Nanobody mutations at a helical surface of an Oceanibaculum DUF3168 protein

A surface rich in alanine, leucine and proline offers few side chains that can form hydrogen bonds, so a binder must rely largely on nonpolar fit and exposed backbone. The DUF3168 domain-containing protein from Oceanibaculum poses this problem at a site made of helices and adjoining loops, with some polar and charged residues among them. All structures here are computed, and every ranking reflects a predicted interface, with no affinity measured.

Target sequence: MEQALAAWLLAQLPVAAILGARLYPLVLPQEGQLPAATYQRIGADIEYDLDGPAGLERPLVQIDCWGSSFADARGLAGAIRDALHGYAGPMGDVTVQRIIIEREADEYEAETQLYRCGADYRISVST

Starting nanobody sequence: QVQLQQSGGGLVQAGGSLRLSCAASGRTSSIYASGWFRQAPGKEREFVGGIIFSSGTITYADSVRGRFTISRDDAKATVYLQMNSLKPEDTAVYYCATNVRTPRGRISPENQIWGQGTQVTVSS

Predicted complex (target, then binder):
Amino acid sequence: MEQALAAWLLAQLPVAAILGARLYPLVLPQEGQLPAATYQRIGADIEYDLDGPAGLERPLVQIDCWGSSFADARGLAGAIRDALHGYAGPMGDVTVQRIIIEREADEYEAETQLYRCGADYRISVST
Amino acid sequence: QVQLQQSGGGLVQAGGSLRLSCAASGRTSSIYASGWFRQAPGKEREFVGGIIFSSGTITYADSVRGRFTISRDDAKATVYLQMNSLKPEDTAVYYCATNVRTPRGRISPENQIWGQGTQVTVSS
Repeated sequence: MEQALAAWLLAQLPVAAILGARLYPLVLPQEGQLPAATYQRIGADIEYDLDGPAGLERPLVQIDCWGSSFADARGLAGAIRDALHGYAGPMGDVTVQRIIIEREADEYEAETQLYRCGADYRISVST
Repeated sequence: QVQLQQSGGGLVQAGGSLRLSCAASGRTSSIYASGWFRQAPGKEREFVGGIIFSSGTITYADSVRGRFTISRDDAKATVYLQMNSLKPEDTAVYYCATNVRTPRGRISPENQIWGQGTQVTVSS
């Protein structure tokens, strides 16, 4: 799922025009260019109906957008949100039914001197 | 509706240059962003470079930075990709893409329009 999401985002021109290819699993590379984004799966619920598993999964994916300024991090986060918000359709080998933003948080990380604009996306997919 | 027509491309020796064009027609005032992707045989389509019209921000993939330049002619609704110092690794089908603004501001596959593709072949 996460790999399909990453490939899908990189094919969205408004995202790619800000991000380039700088979308990484889990952690940023050292001395990489900014703005950049990281993604990680932080949970998943298997959807059950009254008769058992419904073939629906609801992974929770955290996407953090990093920038040397708040405007850069927020601009990237906004483009990603605009691409994902309300999307339903194919995404790699799965079909996305619904995307809900469950959490958004902005932070300045003094140790790295980077701004982080993060969001948790609940992505309902049928397999 | 927006339609895209690509032109340019062809065969060139390594170190050479080509310019690709992507002309938009229809409701071109709704265009928010334009850019280029490429796909080599057996590889995934990859972003090459793009422009966000509202900010004027231009971004390039690291593999083409410093060699490729995006420009636009707003009167012709055309975006250009100037490709210099071409390498055999640049051989691919190049697709222009355009994203259009909707009343809801939503990004979706139907709001991203693709050109027909242009073959670029760089011989060593």

Residues are numbered sequentially along each chain, without an antibody numbering scheme. In the starting model, the nanobody's Tyr32, Asn99 and Ile107 lie against target Pro14, while its Ala33 and framework Phe37 meet target Leu13. Binder Thr59 and Gln112 form hydrogen bonds to the target backbone. Each candidate is made from the best design so far and compared with it.

The first candidate changes tyrosine 32 to histidine in CDR1, isoleucine 52 to leucine in CDR2 and asparagine 99 to histidine in CDR3, and it ranks far higher. Both histidines rest on target Pro14, as their predecessors do. Leu52 keeps the contact with target Ala17 and also reaches Ile18, perhaps because it branches farther from the backbone. Binder Ile107 gains target Ala79, while binder Gln112 stops packing on Gln12. No mutation can be credited alone, and all three carry forward.

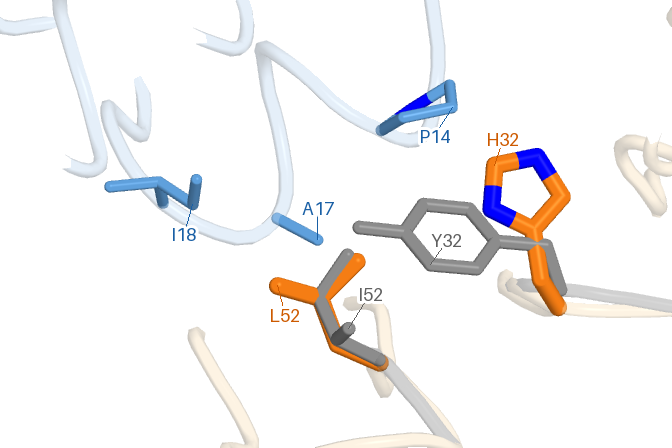
Isoleucine 52 to leucine and tyrosine 32 to histidine, with old side chains gray, new ones orange, and target Pro14, Ala17 and Ile18 blue. Here and below, any dashes link polar atoms that lie close in one sampled model; some don't hold up in repeat predictions, and the text doesn't count them.

Returning histidine 32 to tyrosine while changing threonine 57 to arginine in CDR2 strengthens predicted binding. Either ring at position 32 contacts target Pro14. Whereas Thr57 only grazes target Ala17, the long arginine lies against Ile18 and Pro35 and forms a salt bridge with Asp72, which may outweigh its proximity to the target's positive Arg22. Binder Arg106 also gains a hydrogen bond to the backbone of target His85. This candidate becomes the best design so far.

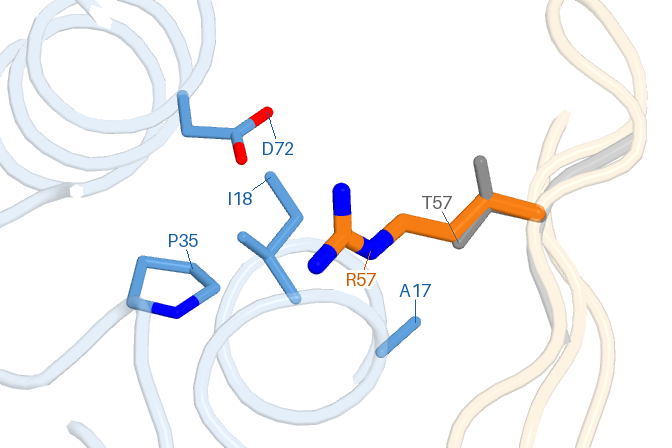
Threonine 57 to arginine, with target Ala17, Ile18, Pro35 and Asp72.

A candidate with arginine 57 to histidine, threonine 59 to serine and proline 109 to phenylalanine ranks far lower. Ser59 preserves the packing and backbone hydrogen bond at target Ala17, but His57 keeps none of the arginine's contacts. In CDR3, Phe109 loses the proline's hold on target Trp8, Gln12 and Tyr87. The losses at binder positions 57 and 109 seem the likelier causes, and the mutations are discarded.

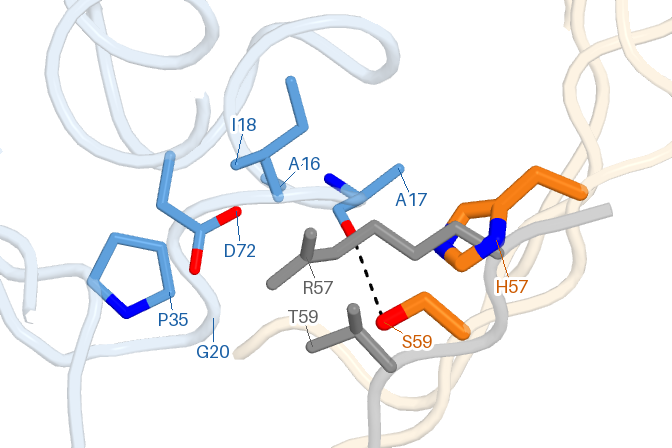
Threonine 59 to serine and arginine 57 to histidine, with target Ala17, Ile18, Pro35 and Asp72.

Predicted binding is weaker when leucine 52 is changed to proline. The proline still touches target Ala17 but no longer reaches Ile18. Because this mutation stands alone, it suggests that leucine's nonpolar reach is useful, although proline may also strain CDR2. Leu52 stays.

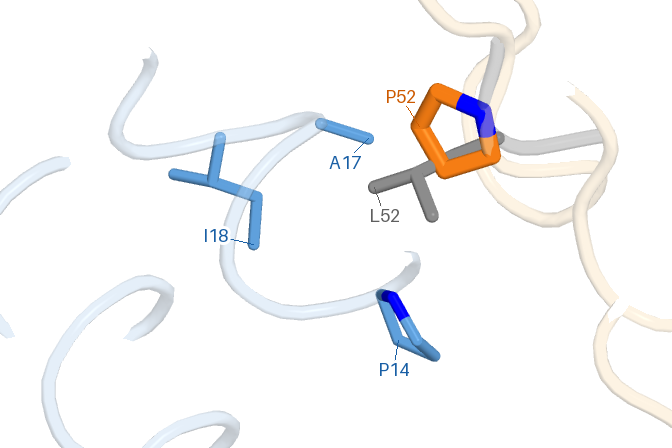
Leucine 52 to proline, with target Pro14, Ala17 and Ile18.

Changing arginine 106 to tyrosine and isoleucine 107 to phenylalanine, both in CDR3, lowers the rank. Tyr106 has no lasting contact to replace the hydrogen bond to the backbone of target His85. Phe107 retains target Pro14, Asp82 and Ala83 but loses Ala79, so a flat ring may fit between these helices less well than a branched chain. Neither mutation is kept.

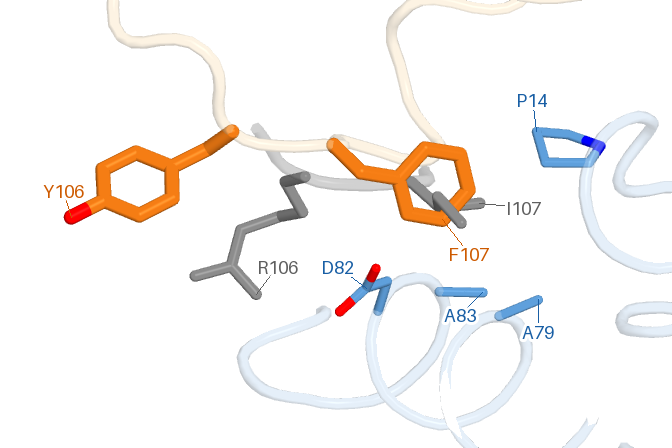
Isoleucine 107 to phenylalanine and arginine 106 to tyrosine, with the old binder laid onto the new pose beside target Pro14, Ala79, Asp82 and Ala83.

With threonine 59 to isoleucine, histidine 99 to phenylalanine and proline 109 to leucine, predicted binding is much weaker. The complex cannot be modelled reliably, so its contacts offer no explanation. Chemically, isoleucine lacks the hydroxyl available for bonding to target Ala17, and leucine lacks proline's constraint on the loop. The candidate is set aside.

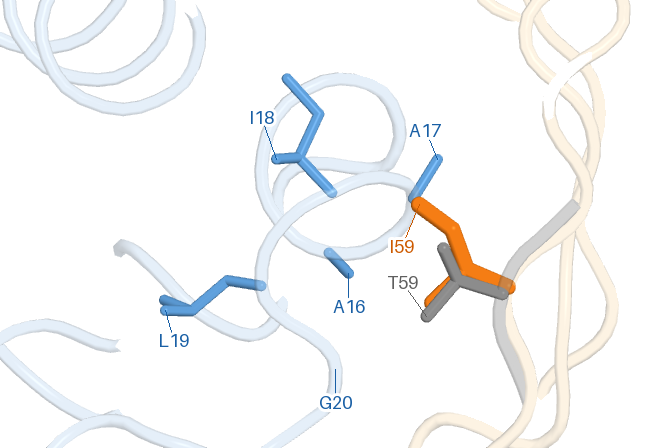
Threonine 59 to isoleucine, with the variant laid onto the earlier design's pose beside target Ala16 through Gly20.

The combination of leucine 52 to methionine, serine 108 to asparagine and glutamine 112 to tyrosine ranks much lower. Its placement on the target is uncertain. In the best design so far, Ser108 only brushes target Gln12, whereas Gln112 bonds to the backbone of target Ala11 and Leu13. A bulky tyrosine is unlikely to reproduce the amide's geometry, though the methionine could also contribute. None of these mutations is retained.

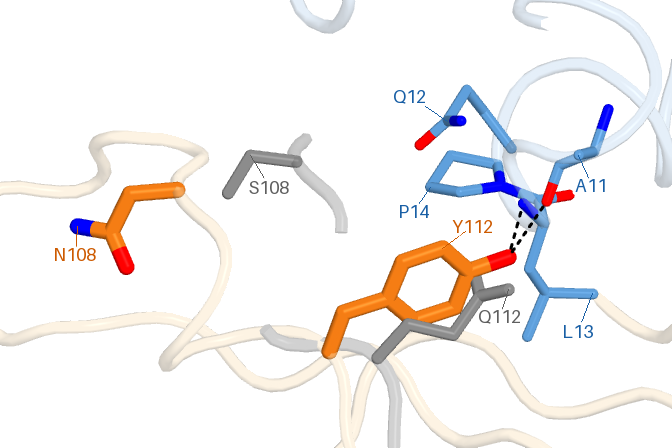
Glutamine 112 to tyrosine and serine 108 to asparagine, with target Ala11 through Pro14.

Proline 109 to arginine, on its own, greatly weakens predicted binding. The arginine finds no stable partner in place of target Trp8, Gln12 and Tyr87. The disturbance spreads: binder Arg57 loses its salt bridge, Arg106 its hydrogen bond and Ile107 its contact with target Pro14, while binder Glu110 approaches the similarly charged target Asp82. Proline, which stays, probably both fits the aromatic patch and holds CDR3 in shape.

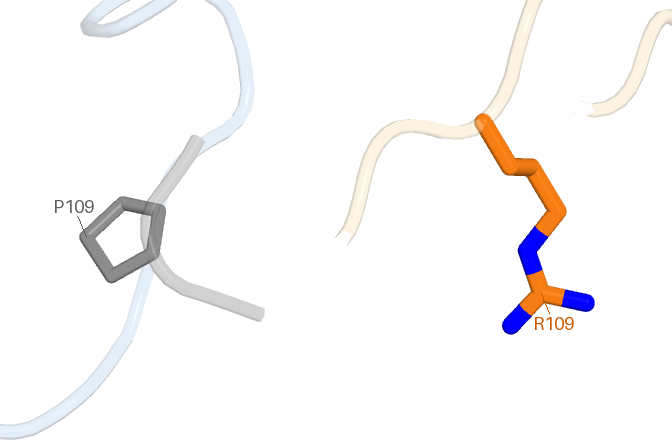
Proline 109 to arginine, with the old binder laid onto the new pose and no target residue near enough to draw.

A lower rank follows from histidine 99 to leucine together with serine 108 to leucine. Leu99 still meets target Pro14, and Leu108 makes no persistent contact. Binder Pro109 gains target Ala83, but Leu52 loses target Ile18 and Arg57 its salt bridge to target Asp72. These distant losses suggest a small shift of the whole nanobody, and the leucines are not adopted.

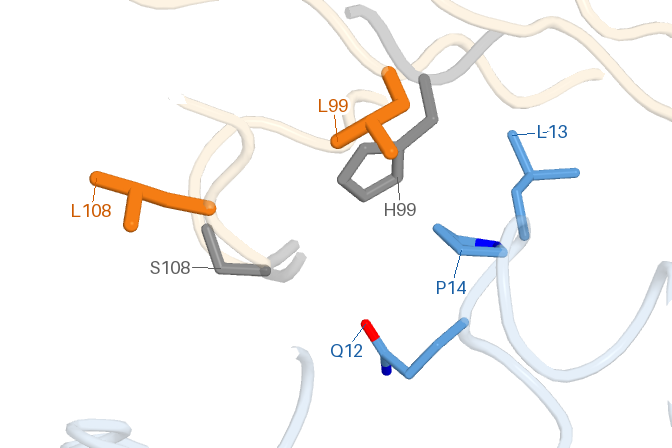
Histidine 99 to leucine and serine 108 to leucine, with target Gln12, Leu13 and Pro14.

Predicted binding falls sharply with glycine 35 to valine, threonine 59 to tryptophan and proline 109 to glycine. No dependable model of the complex emerges. Valine adds bulk near target Leu13, tryptophan replaces a small hydrogen-bonding residue at target Ala17, and glycine loosens CDR3. Any of these could be responsible, and all are dropped.

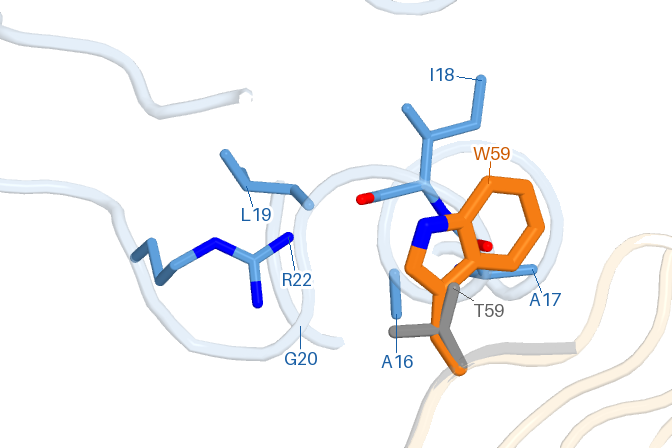
Threonine 59 to tryptophan, with the variant laid onto the earlier design's pose beside target Ala16 through Gly20 and Arg22.

Glycine 50 to valine with threonine 59 to leucine, both in CDR2, ranks lower. Val50 packs against target Leu13 and Ala17, which glycine scarcely reaches, and binder Ala97, His99 and Trp114 gain contacts nearby. However, Leu59 loses the hydrogen bond to target Ala17 and only skims the surface. Binder Ala33 loses target Leu13, Leu52 loses target Ile18, and the Arg57 salt bridge breaks. The added packing apparently does not compensate, and the best design so far stands.

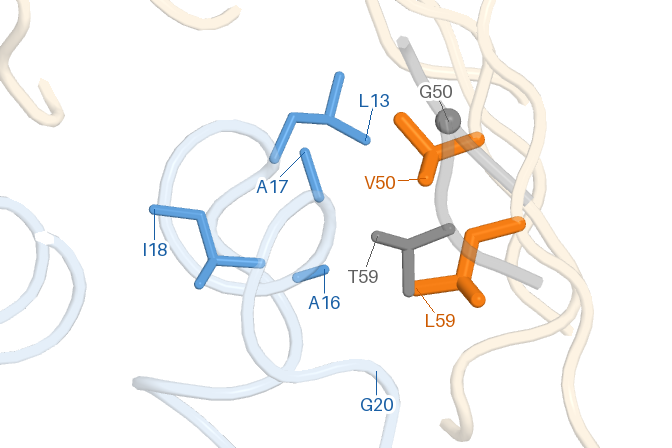
Threonine 59 to leucine and glycine 50 to valine, with target Leu13, Ala16, Ala17, Ile18 and Gly20.

The candidate carrying serine 34 to threonine, arginine 106 to lysine and proline 109 to serine ranks far lower. Position 34 remains marginal to target Leu13. Lys106 keeps the positive charge but not the hydrogen bond to target His85, and Ser109 loses the proline's contacts with target Trp8, Gln12 and Tyr87. This agrees with the other replacements of Pro109, although the lysine may share the cost. The mutations go no further.

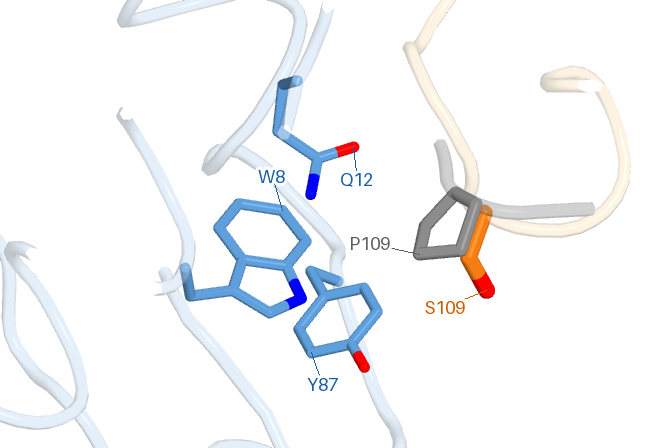
Proline 109 to serine, with target Trp8, Gln12 and Tyr87.

Predicted binding is stronger with isoleucine 51 to serine in CDR2. Both residues make only glancing contact with target Ala17, so the contacts do not explain the gain. An indirect effect on how the loop sits is possible. This candidate is now the best design so far.

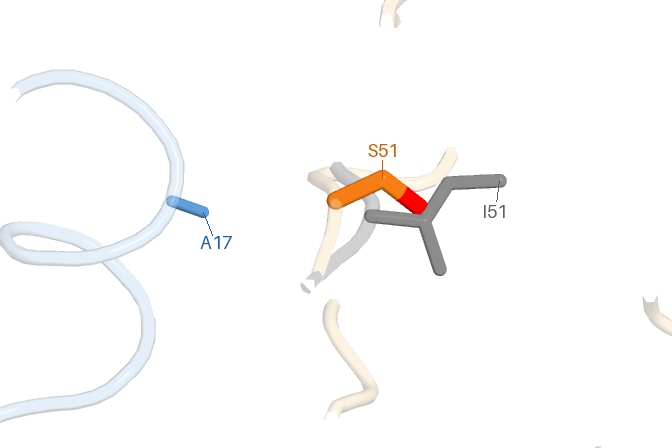
Isoleucine 51 to serine, with target Ala17.

Glycine 35 to glutamine, paired with threonine 98 to asparagine, gives much weaker predicted binding. Both original residues lie at the fringe of target Leu13, and the variant has no trustworthy docked structure. As with the earlier valine, a side chain at position 35 may crowd the interface, but neither substitution is tested alone. Gly35 and Thr98 remain.

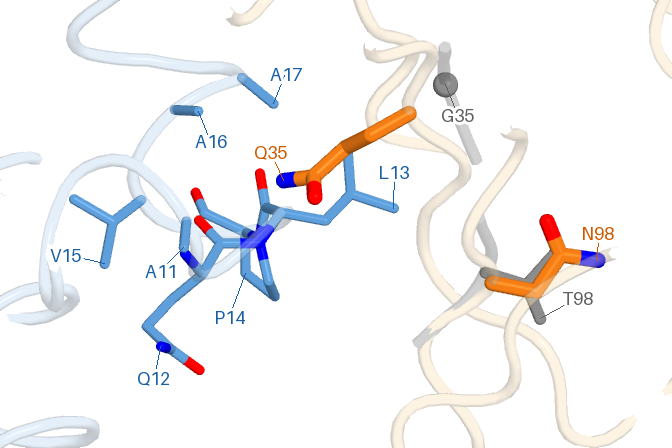
Glycine 35 to glutamine and threonine 98 to asparagine, with the variant laid onto the earlier design's pose beside target Ala11 through Ala17.

Threonine 59 to glutamate, alanine 97 to methionine and isoleucine 107 to valine together rank far lower. Glu59 touches target Ala17 and Gly20 and forms a salt bridge with Arg22, but gives up the backbone hydrogen bond. Met97 packs on target Leu13. The shorter Val107 keeps target Asp82 and Ala83 while losing Gln12, Pro14 and Ala79, and binder Arg65 loses a hydrogen bond to target Gln33. The new contacts seem a poor exchange, and the candidate is not carried forward.

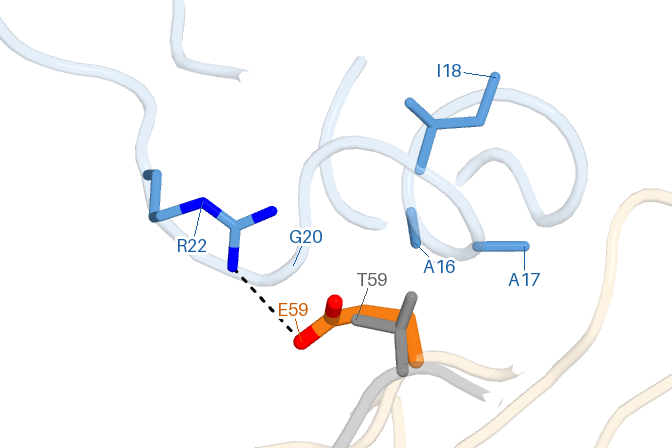
Threonine 59 to glutamate, with target Ala16, Ala17, Ile18, Gly20 and Arg22.

The best design overall differs from the start at Ser51, Leu52, Arg57 and His99. It ranks far higher than the start, and its interface is predicted with confidence.

Final nanobody sequence: QVQLQQSGGGLVQAGGSLRLSCAASGRTSSIYASGWFRQAPGKEREFVGGSLFSSGRITYADSVRGRFTISRDDAKATVYLQMNSLKPEDTAVYYCATHVRTPRGRISPENQIWGQGTQVTVSS

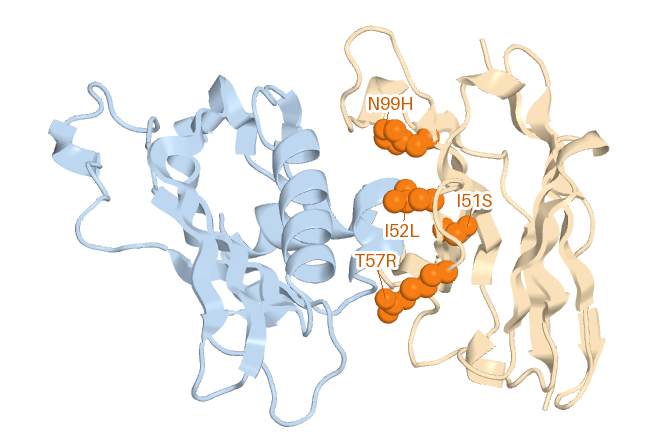
The whole final complex, with the target pale blue, the binder pale orange and side chains that differ from the start as orange spheres.

The predictions favor close, largely nonpolar coverage of the target from Leu13 to Ile18. Binder Tyr32 and His99 place rings against Pro14, Ala33 and Phe37 cover Leu13, Phe47 meets Ala16 and Gly20, and Leu52 spans Pro14, Ala17 and Ile18. In CDR3, the models prefer a rigid proline at 109 against target Trp8, Gln12 and Tyr87, and isoleucine at 107 to bridge target Pro14 and the helix bearing Ala79 and Ala83.

The favored polar contacts are mostly with the target backbone: a small hydroxyl residue at binder position 59 for Ala17, glutamine at 112 for Ala11 and Leu13, and arginine at 106 for His85 and Gly86. Ser51 helps for reasons that remain unclear. Arg57 arrives with a gain in rank, but its salt bridge is not among the final model's contacts and should not be considered essential.

The predictions argue against replacing Pro109, putting proline at 52, enlarging Gly35, or trading backbone hydrogen bonds for extra bulk or a salt bridge. Only the first two cautions have support from single mutations, and the others are inferred from candidates with several changes at once.